Side-chain replacements in a nanobody designed against the regulatory protein RecX

Target, RecX from Gammaproteobacteria: MTEPRPSQEPKPLTEQELRQWLLGLLSRREYSALELKQKLKQKGASAEQITELLEWAQQRDYQNELRYARMQVNAKLHKGYGWFYISQFCAQQGIKKELQQQLLEELNIDWFEVATLAYRKKYADKPIADYQDKLKRIRYLQSRGFGSDTIQLVFAEIKEE

Starting nanobody (both chains are numbered sequentially): QVQLQESGGGLVQPGGSLRLSCAASGRTRHIRIMGWFRQAPGKGREFVASINWSDGSTDYTDSVKGRFTISRDNAKNTMYLQMNNLKPEDTATYYCARLIYSSAYSPEDSVTHWGQGTQVTVSS

Predicted starting complex, target first:
């Protein structure tokens, strides 16, 4: 008479263990809800556990989508990106369009200064050699996500230099 | 190239008032956002107030709301900070700043141009 040995399988983390791990992440930086969902899945949390943990973190203001989005927008502005680029990045991170619009209105961004910083980082004070060089520089600023009105202002000010 | 110069600092008793000025010169044509930061001894620079140059909208850190008023004079390219009911905690070097946005997670990171600073001391 023999009993089969029960197999040893890794046990999922308890909700309290997941909460402590989650607090550890959030103490170091802001995360999007989408990022946390992905990390919780990798830790083996069930869909129900993920929903409850995200709600718990949000109710306590440990996680906040607006704070995350604000941090990312600030980082991208400092690197010299325009709104078309930043909006696409935010969408990829799961930040809803309504929140993006709220943040855009809140920040009152000086797009001319951001675009000027991007231009100076790439070209410094190098004179525009010819019309084809100007078109290349325009395309560069477009690829960084700046709108045509902003780009026109940058070149108007460079001409005065 | 934008140059920013503060003035109006000084020594004042608790409860008193001061008005700081920041004159902008150089390439000021497209300034959109200006603000004030302050630095107490042993601390980093902290946001105080900002103003949108075009529509006049303002933002303040909580500790100065109701006591400080930021304003501008477009004809003079000058920003002001009216500081009322001053407290010892307001003692700091105050910096004029040009910002790329008016409200931010890390407001100091939004600054592209700094003034030289003016000292405000609130003491008996």
């Amino acid at each position: 008479m023999t009993e089969p040995r029960p197999s040893q399988e890794p046990k999922p983390l308890t909700e309290q263990e997941l909460r402590q791990w989650l607090l550890g992440l959030l103490s170091r930086r802001e995360y999007s809800a989408l990022e946390l969902k992905q990390k919780l899945k990798q830790k083996g949390a069930s869909a129900e556990q993920i929903t409850e943990l995200l709600e718990w973190a949000q109710q306590r203001d440990y996680q906040n989508e607006l704070r995350y989005a604000r941090m990312q927008v600030n980082a991208k502005l400092h690197k010299g990106y325009g709104w078309f680029y930043i909006s696409q990045f935010c969408a990829q991170q799961g930040i809803k369009k309504e929140l993006q619009q709220q943040l855009l209105e809140e920040l009152n961004i000086d797009w001319f200064e951001v675009a000027t910083l991007a231009y100076r980082k790439k070209y410094a004070d190098k004179p525009i050699a010819d019309y084809q060089d100007k078109l290349k520089r325009i395309r560069y600023l477009q690829s960084r996500g700046f709108g045509s009105d902003t780009i026109q202002l940058v070149f108007a000010e460079i001409k005065e230099e | 190239q934008v140059q920013l110069q503060e003035s109006g600092g000084g020594l004042v008793q608790p409860g008193g008032s001061l008005r700081l000025s920041c004159a902008a010169s150089g390439r000021t044509r497209h300034i959109r956002i200006m603000g004030w930061f302050r630095q107490a001894p042993g601390k980093g620079r902290e946001f105080v107030a900002s103003i949108n140059w075009s529509d006049g909208s303002t933002d303040y850190t909580d500790s100065v709301k109701g006591r400080f008023t930021i304003s501008r004079d477009n004809a003079k390219n000058t920003m002001y900070l009216q500081m009322n009911n001053l407290k010892p905690e307001d003692t700091a070097t105050y910096y004029c700043a040009r910002l790329i946005y008016s409200s931010a997670y890390s407001p100091e990171d939004s600054v592209t141009h700094w003034g030289q600073g003016t000292q405000v001391t609130v003491s008996s």

All structures and binding effects described here were computed, and none was measured.

1. The first candidate carried Asn52→Asp in the nanobody's CDR2 and was expected to enhance affinity greatly. Both side chains only grazed the target's Asn108, so the contacts did not explain the gain. This design became the current lead.

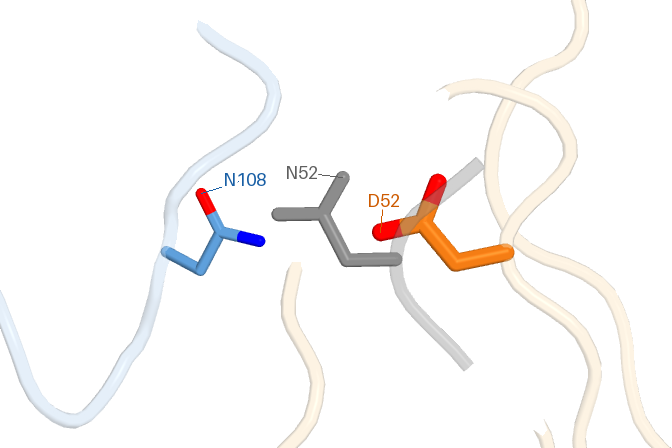
Asn52→Asp beside Asn108, with the old side chain in gray, the new one in orange and target residues in blue. The close-ups each come from a single predicted structure, whose polar contacts are dashed; the text follows the consensus of the predictions, so the two can differ.

2. With His30→Arg in CDR1, predicted affinity was essentially unchanged. Histidine had rested against the target's Phe112 and Glu157 and hydrogen-bonded to the latter. Arginine kept the packing without that bond, and the replacement was not adopted.

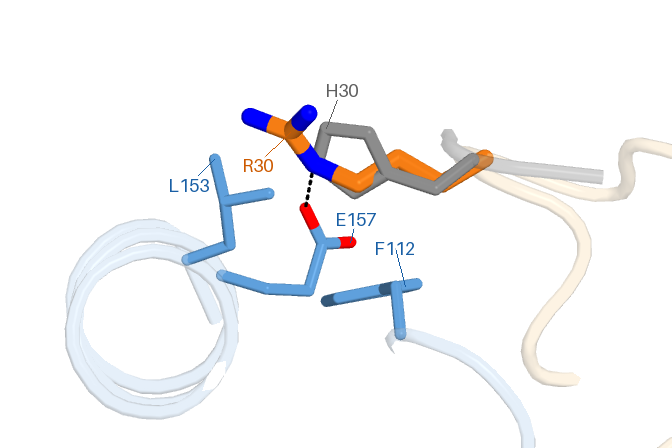
His30→Arg with target residues Phe112, Leu153 and Glu157.

3. Tyr101→Phe, in CDR3, was expected to reduce affinity. Phenylalanine lay against the same target residues as tyrosine, namely Asn74, Leu77, Leu107 and Ile109, but lost the hydrogen bond to Asn74. Since only a hydroxyl had been removed, that bond probably mattered, and tyrosine stayed.

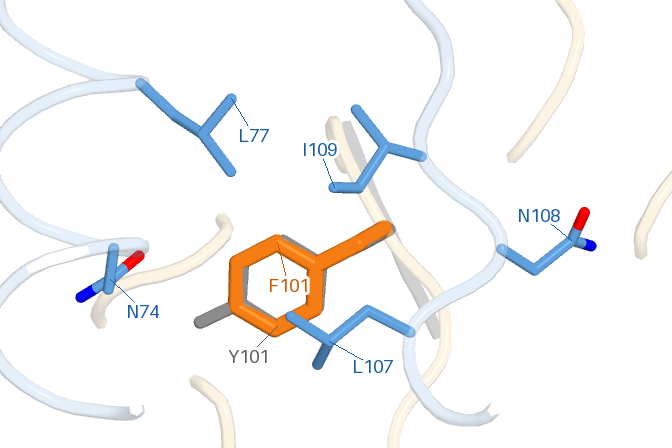
Tyr101→Phe among target residues Asn74, Leu77, Leu107 and Ile109.

4. At the same position, Tyr101→Leu was also expected to reduce affinity. The shorter side chain still met the target's Leu107 and Ile109 but no longer reached Asn74 or Leu77. A hydrogen bond gained between the nanobody's Ser102 and the target's Asn108 apparently could not compensate, and the current lead stood.

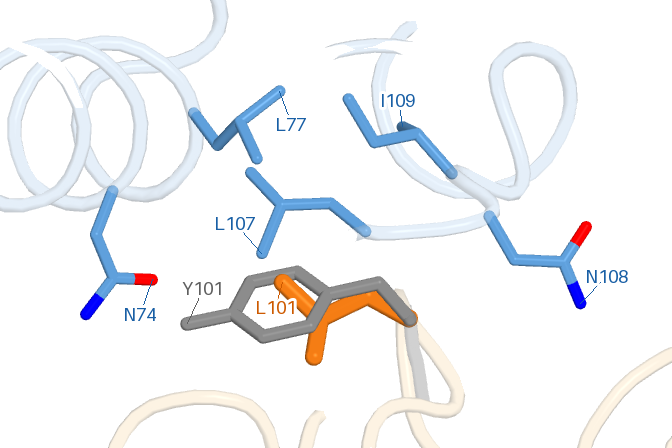
Tyr101→Leu among target residues Asn74, Leu77, Leu107 and Ile109.

5. The CDR1 replacement Arg32→Gln was expected to reduce affinity sharply. Arginine had hydrogen-bonded to both the side chain and backbone of the target's Asn108 while lying against Asp110. With the shorter, neutral glutamine, the complex could not be modelled reliably. Arginine was retained, its reach and charge perhaps helping to anchor this acidic target loop.

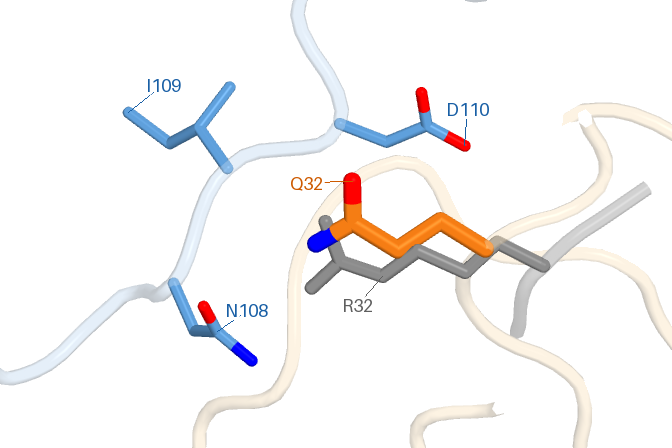
Arg32→Gln beside target residues Asn108, Ile109 and Asp110.

6. Tyr105→Asp in CDR3 was expected to reduce affinity and was set aside. The tyrosine had leaned on the target's Arg70. Although opposite in charge to that arginine, aspartate made no lasting contact with the target, possibly because it was too short.

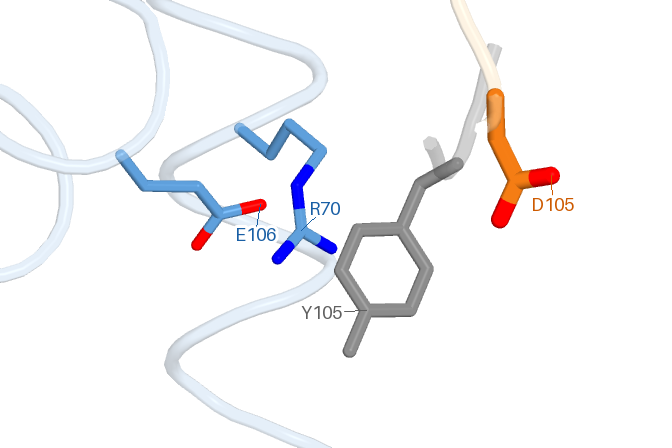
Tyr105→Asp near target residues Arg70 and Glu106.

7. This candidate combined Arg29→Asn in CDR1 with Ile100→Pro, Ser102→Ala and Ser110→Phe in CDR3, and was expected to reduce affinity greatly. In the current lead, Arg29 formed salt bridges with the target's Glu157 and Glu160, while Ser110 only skimmed its Asn74 and His78. Ile100 sat against the target's Leu77, Glu113 and Val114, and the main chains of Ile100 and Ser102 hydrogen-bonded to those of target Asp110 and Leu107, respectively. Proline lacks an amide hydrogen and could have disturbed this pairing. However, the discarded candidate had no dependable binding geometry, and no single replacement could be blamed.

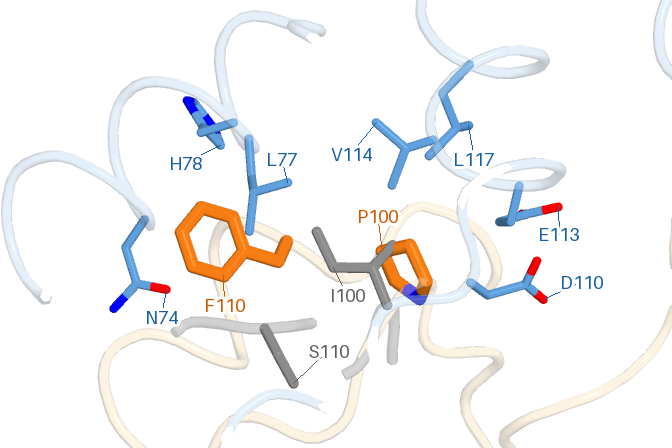
Ile100→Pro and Ser110→Phe with target residues including Asn74, Leu77, His78 and Val114.

8. A reduction in affinity was expected from Ser103→Glu in CDR3. Serine had only brushed the target's Glu106 and Leu107, whereas glutamate formed a salt bridge with its Arg70. The added contact did not account for the loss, though repulsion from Glu106 or the cost of desolvating a charge might have. Serine was kept.

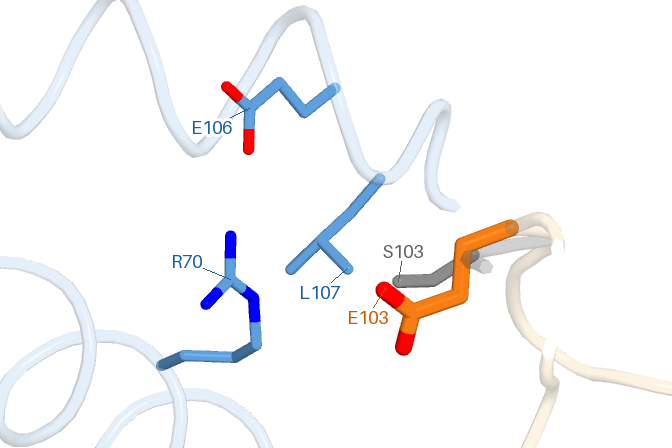
Ser103→Glu near target residues Arg70, Glu106 and Leu107.

9. Ile100→Tyr was expected to reduce affinity as well. Tyrosine preserved the main-chain bond to the target's Asp110 and the packing against Leu77, Glu113 and Val114, and extended to Leu117. The nanobody's Asp109 also gained a hydrogen bond to target Asn74. These additions left the outcome unexplained, unless the large ring fitted awkwardly, and the current lead remained.

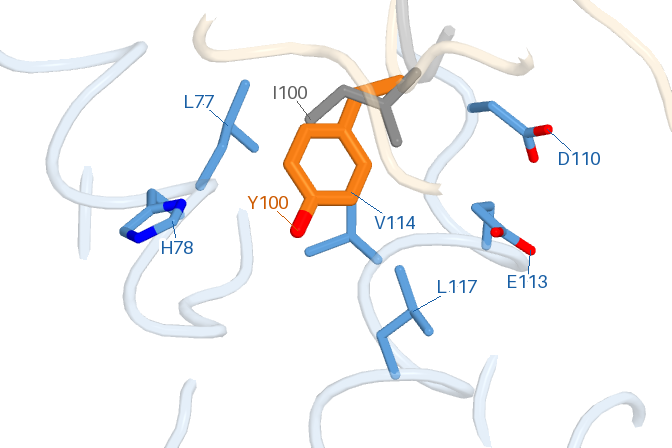
Ile100→Tyr among target residues Leu77, Glu113, Val114 and Leu117.

10. Together, Arg32→Phe, Tyr101→Ser, Ser103→Arg and Ser110→Arg were expected to reduce affinity severely. The original serines had been peripheral, but Arg32 and Tyr101 had hydrogen-bonded to the target's Asn108 and Asn74, respectively. Their removal was a plausible cause, given the earlier single replacements. Without a trustworthy model of the complex this remained uncertain, and nothing was carried forward.

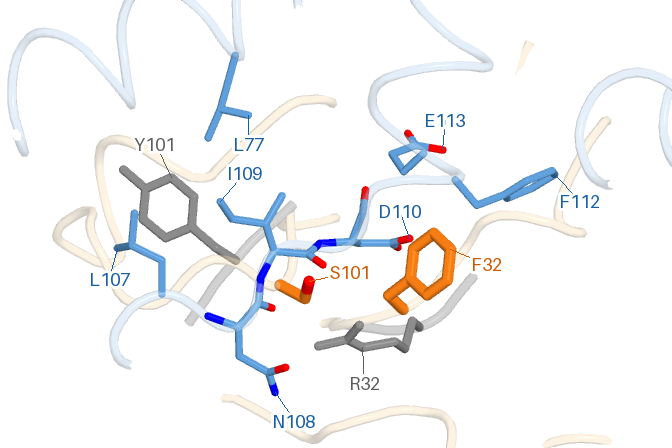
Tyr101→Ser and Arg32→Phe, superimposed on the current lead's pose, near target residues Leu77, Leu107, Asn108 and Asp110.

11. The candidate bearing Asp52→Ser, Tyr101→Asp, Ser103→Tyr and Ser110→Arg was expected to reduce affinity by a wide margin. It gave up the previously favorable Asp52 and put a charge where the nanobody's tyrosine had covered the target's nonpolar Leu77, Leu107 and Ile109. Either might have contributed, but no reliable placement on the target emerged, and the set was dropped.

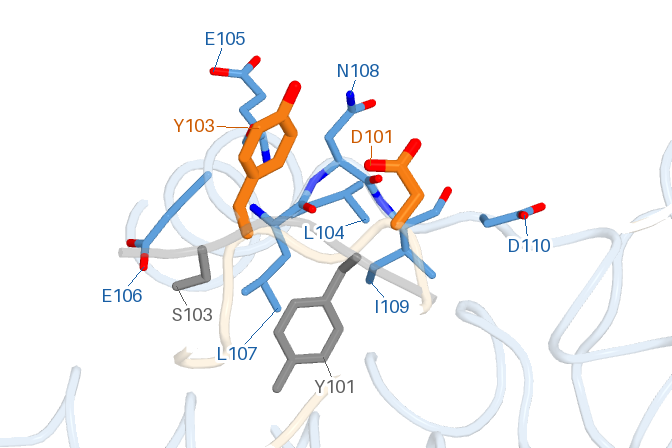
Tyr101→Asp and Ser103→Tyr, superimposed on the current lead's pose, beside the target stretch from Leu104 to Asp110.

12. Arg29→Lys, His30→Arg and Ile31→Leu in CDR1, joined by Thr112→Ser in CDR3, were expected to enhance affinity. Lys29 kept the salt bridge to the target's Glu160 but lost that to Glu157, while Arg30 paired with both glutamates and still lay against target Phe112. Position 31 made no persistent contact before or after. The nanobody's Ser112 retained threonine's packing against target Leu117 and added a hydrogen bond to target Glu113. Elsewhere, Ser102 gained a bond to the target's Asn108, and Tyr105 lost contact with its Arg70. His30→Arg alone had made little difference, so credit belonged to the combination, which became the current lead.

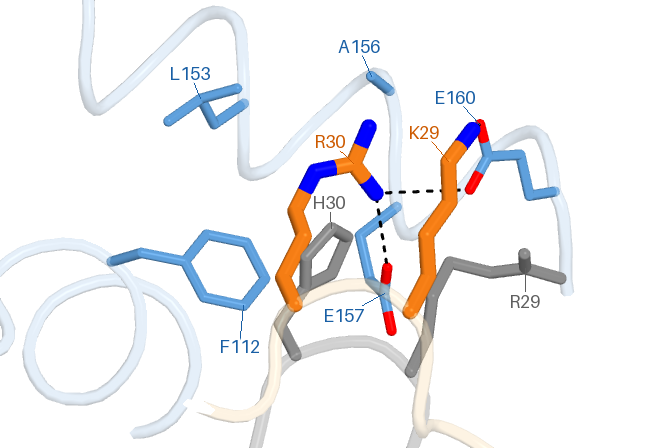
His30→Arg and Arg29→Lys facing target residues Phe112, Glu157 and Glu160.

13. Ile100→Leu was expected to enhance affinity. Leucine maintained the main-chain bond to the target's Asp110 and the contacts with Leu77, Glu113 and Val114, while adding Leu117. Tyrosine had also reached Leu117, so the advantage probably lay in how well a compact aliphatic side chain fitted this largely nonpolar patch. The candidate took over as the current lead.

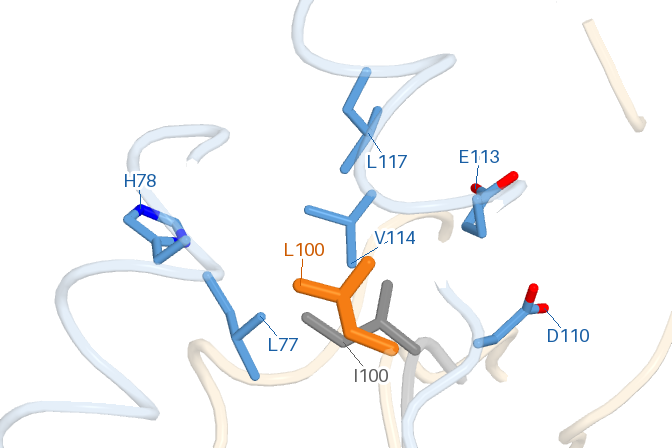
Ile100→Leu among target residues Leu77, Glu113, Val114 and Leu117.

14. Made alone, Ser102→Ala was expected to reduce affinity. The main-chain bond to the target's Leu107 survived, but the side-chain bond to Asn108 disappeared, as did a bond from the nanobody's Arg32 to the backbone of target Ile109. The hydroxyl seemed to support a polar network along this target loop, and serine was retained.

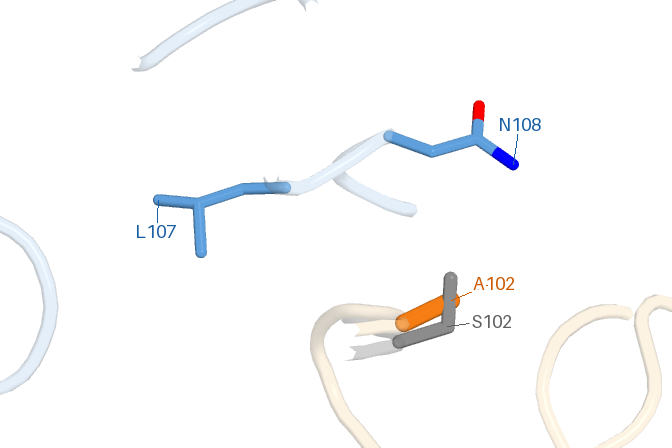
Ser102→Ala beside target residues Leu107 and Asn108.

15. For Arg30→Asn, the expectation was reduced affinity. Asparagine still touched the target's Phe112 but lost the salt bridge to Glu157. The nanobody's Arg32 also lost its bond to the backbone of target Ile109, and Leu100 its contact with target Leu77. Histidine and arginine had both engaged Glu157, so asparagine may have lacked the necessary reach or charge. The current lead was unchanged.

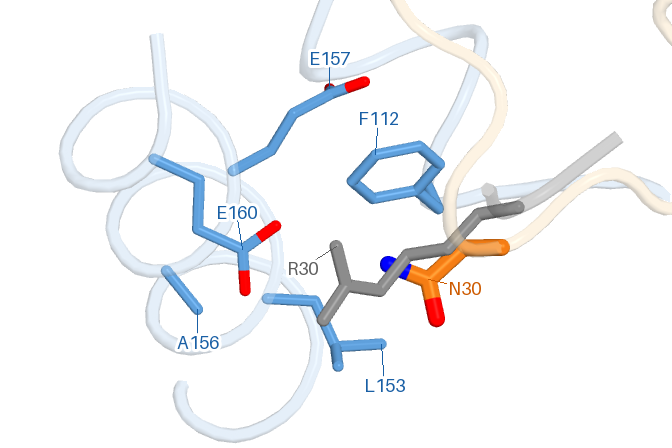
Arg30→Asn near target residues Phe112, Glu157 and Glu160.

16. Arg27→Asn in CDR1, with Tyr101→Thr, Pro107→Leu and Asp109→Tyr in CDR3, was expected to reduce affinity. Asn27 removed a like-charge approach to the target's Arg120 and touched Glu157, but exchanged a salt bridge with Glu161 for a hydrogen bond. Thr101 kept only target Leu107 and Ile109, and the leucine replacing proline lost contact with target Asn74. Tyr109 lay against the target's Asn74 and His78 without aspartate's hydrogen bonds to them. The weakened hold around Asn74 offered a possible explanation, although the individual effects could not be separated, and the set was rejected.

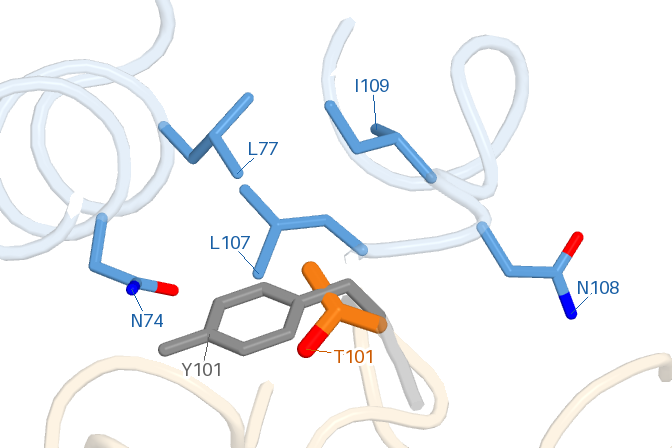
Tyr101→Thr among target residues Asn74, Leu77, Leu107 and Ile109.

The best design overall was candidate 13, which carried Arg29→Lys, His30→Arg, Ile31→Leu, Asn52→Asp, Ile100→Leu and Thr112→Ser. Its interface was modelled with confidence, and its predicted affinity was far above that of the starting nanobody.

Final sequence: QVQLQESGGGLVQPGGSLRLSCAASGRTKRLRIMGWFRQAPGKGREFVASIDWSDGSTDYTDSVKGRFTISRDNAKNTMYLQMNNLKPEDTATYYCARLLYSSAYSPEDSVSHWGQGTQVTVSS

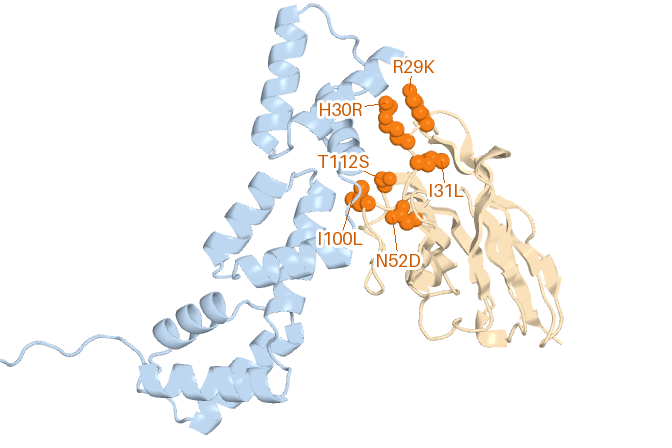
The final complex, with RecX in pale blue, the nanobody in pale orange and side chains differing from the start as orange spheres.

The predictions favored a binder that paired its CDR3 backbone with the target's Leu107 and Asp110 and covered the neighboring nonpolar surface. Leucine at nanobody position 100 suited the patch formed by target Leu77, Val114 and Leu117, while Tyr101 supplied both a ring for packing and a hydroxyl for target Asn74. The target's Asn108 called for polar partners, provided in the final model by Arg32, Ser102 and Asp52. Basic side chains at nanobody positions 27, 29, 30 and 98 complemented the target's Glu161, Glu160, Glu157 and Glu113, respectively, although histidine had served about as well at 30 when compared directly.

The predictions disfavored shortening the nanobody's arginines to neutral amides at 30 or 32, removing the hydroxyl at 101 or 102, and placing a bulky tyrosine at 100. Acidic residues at 103 or 105, near the target's Arg70, were also best avoided, even where a salt bridge formed.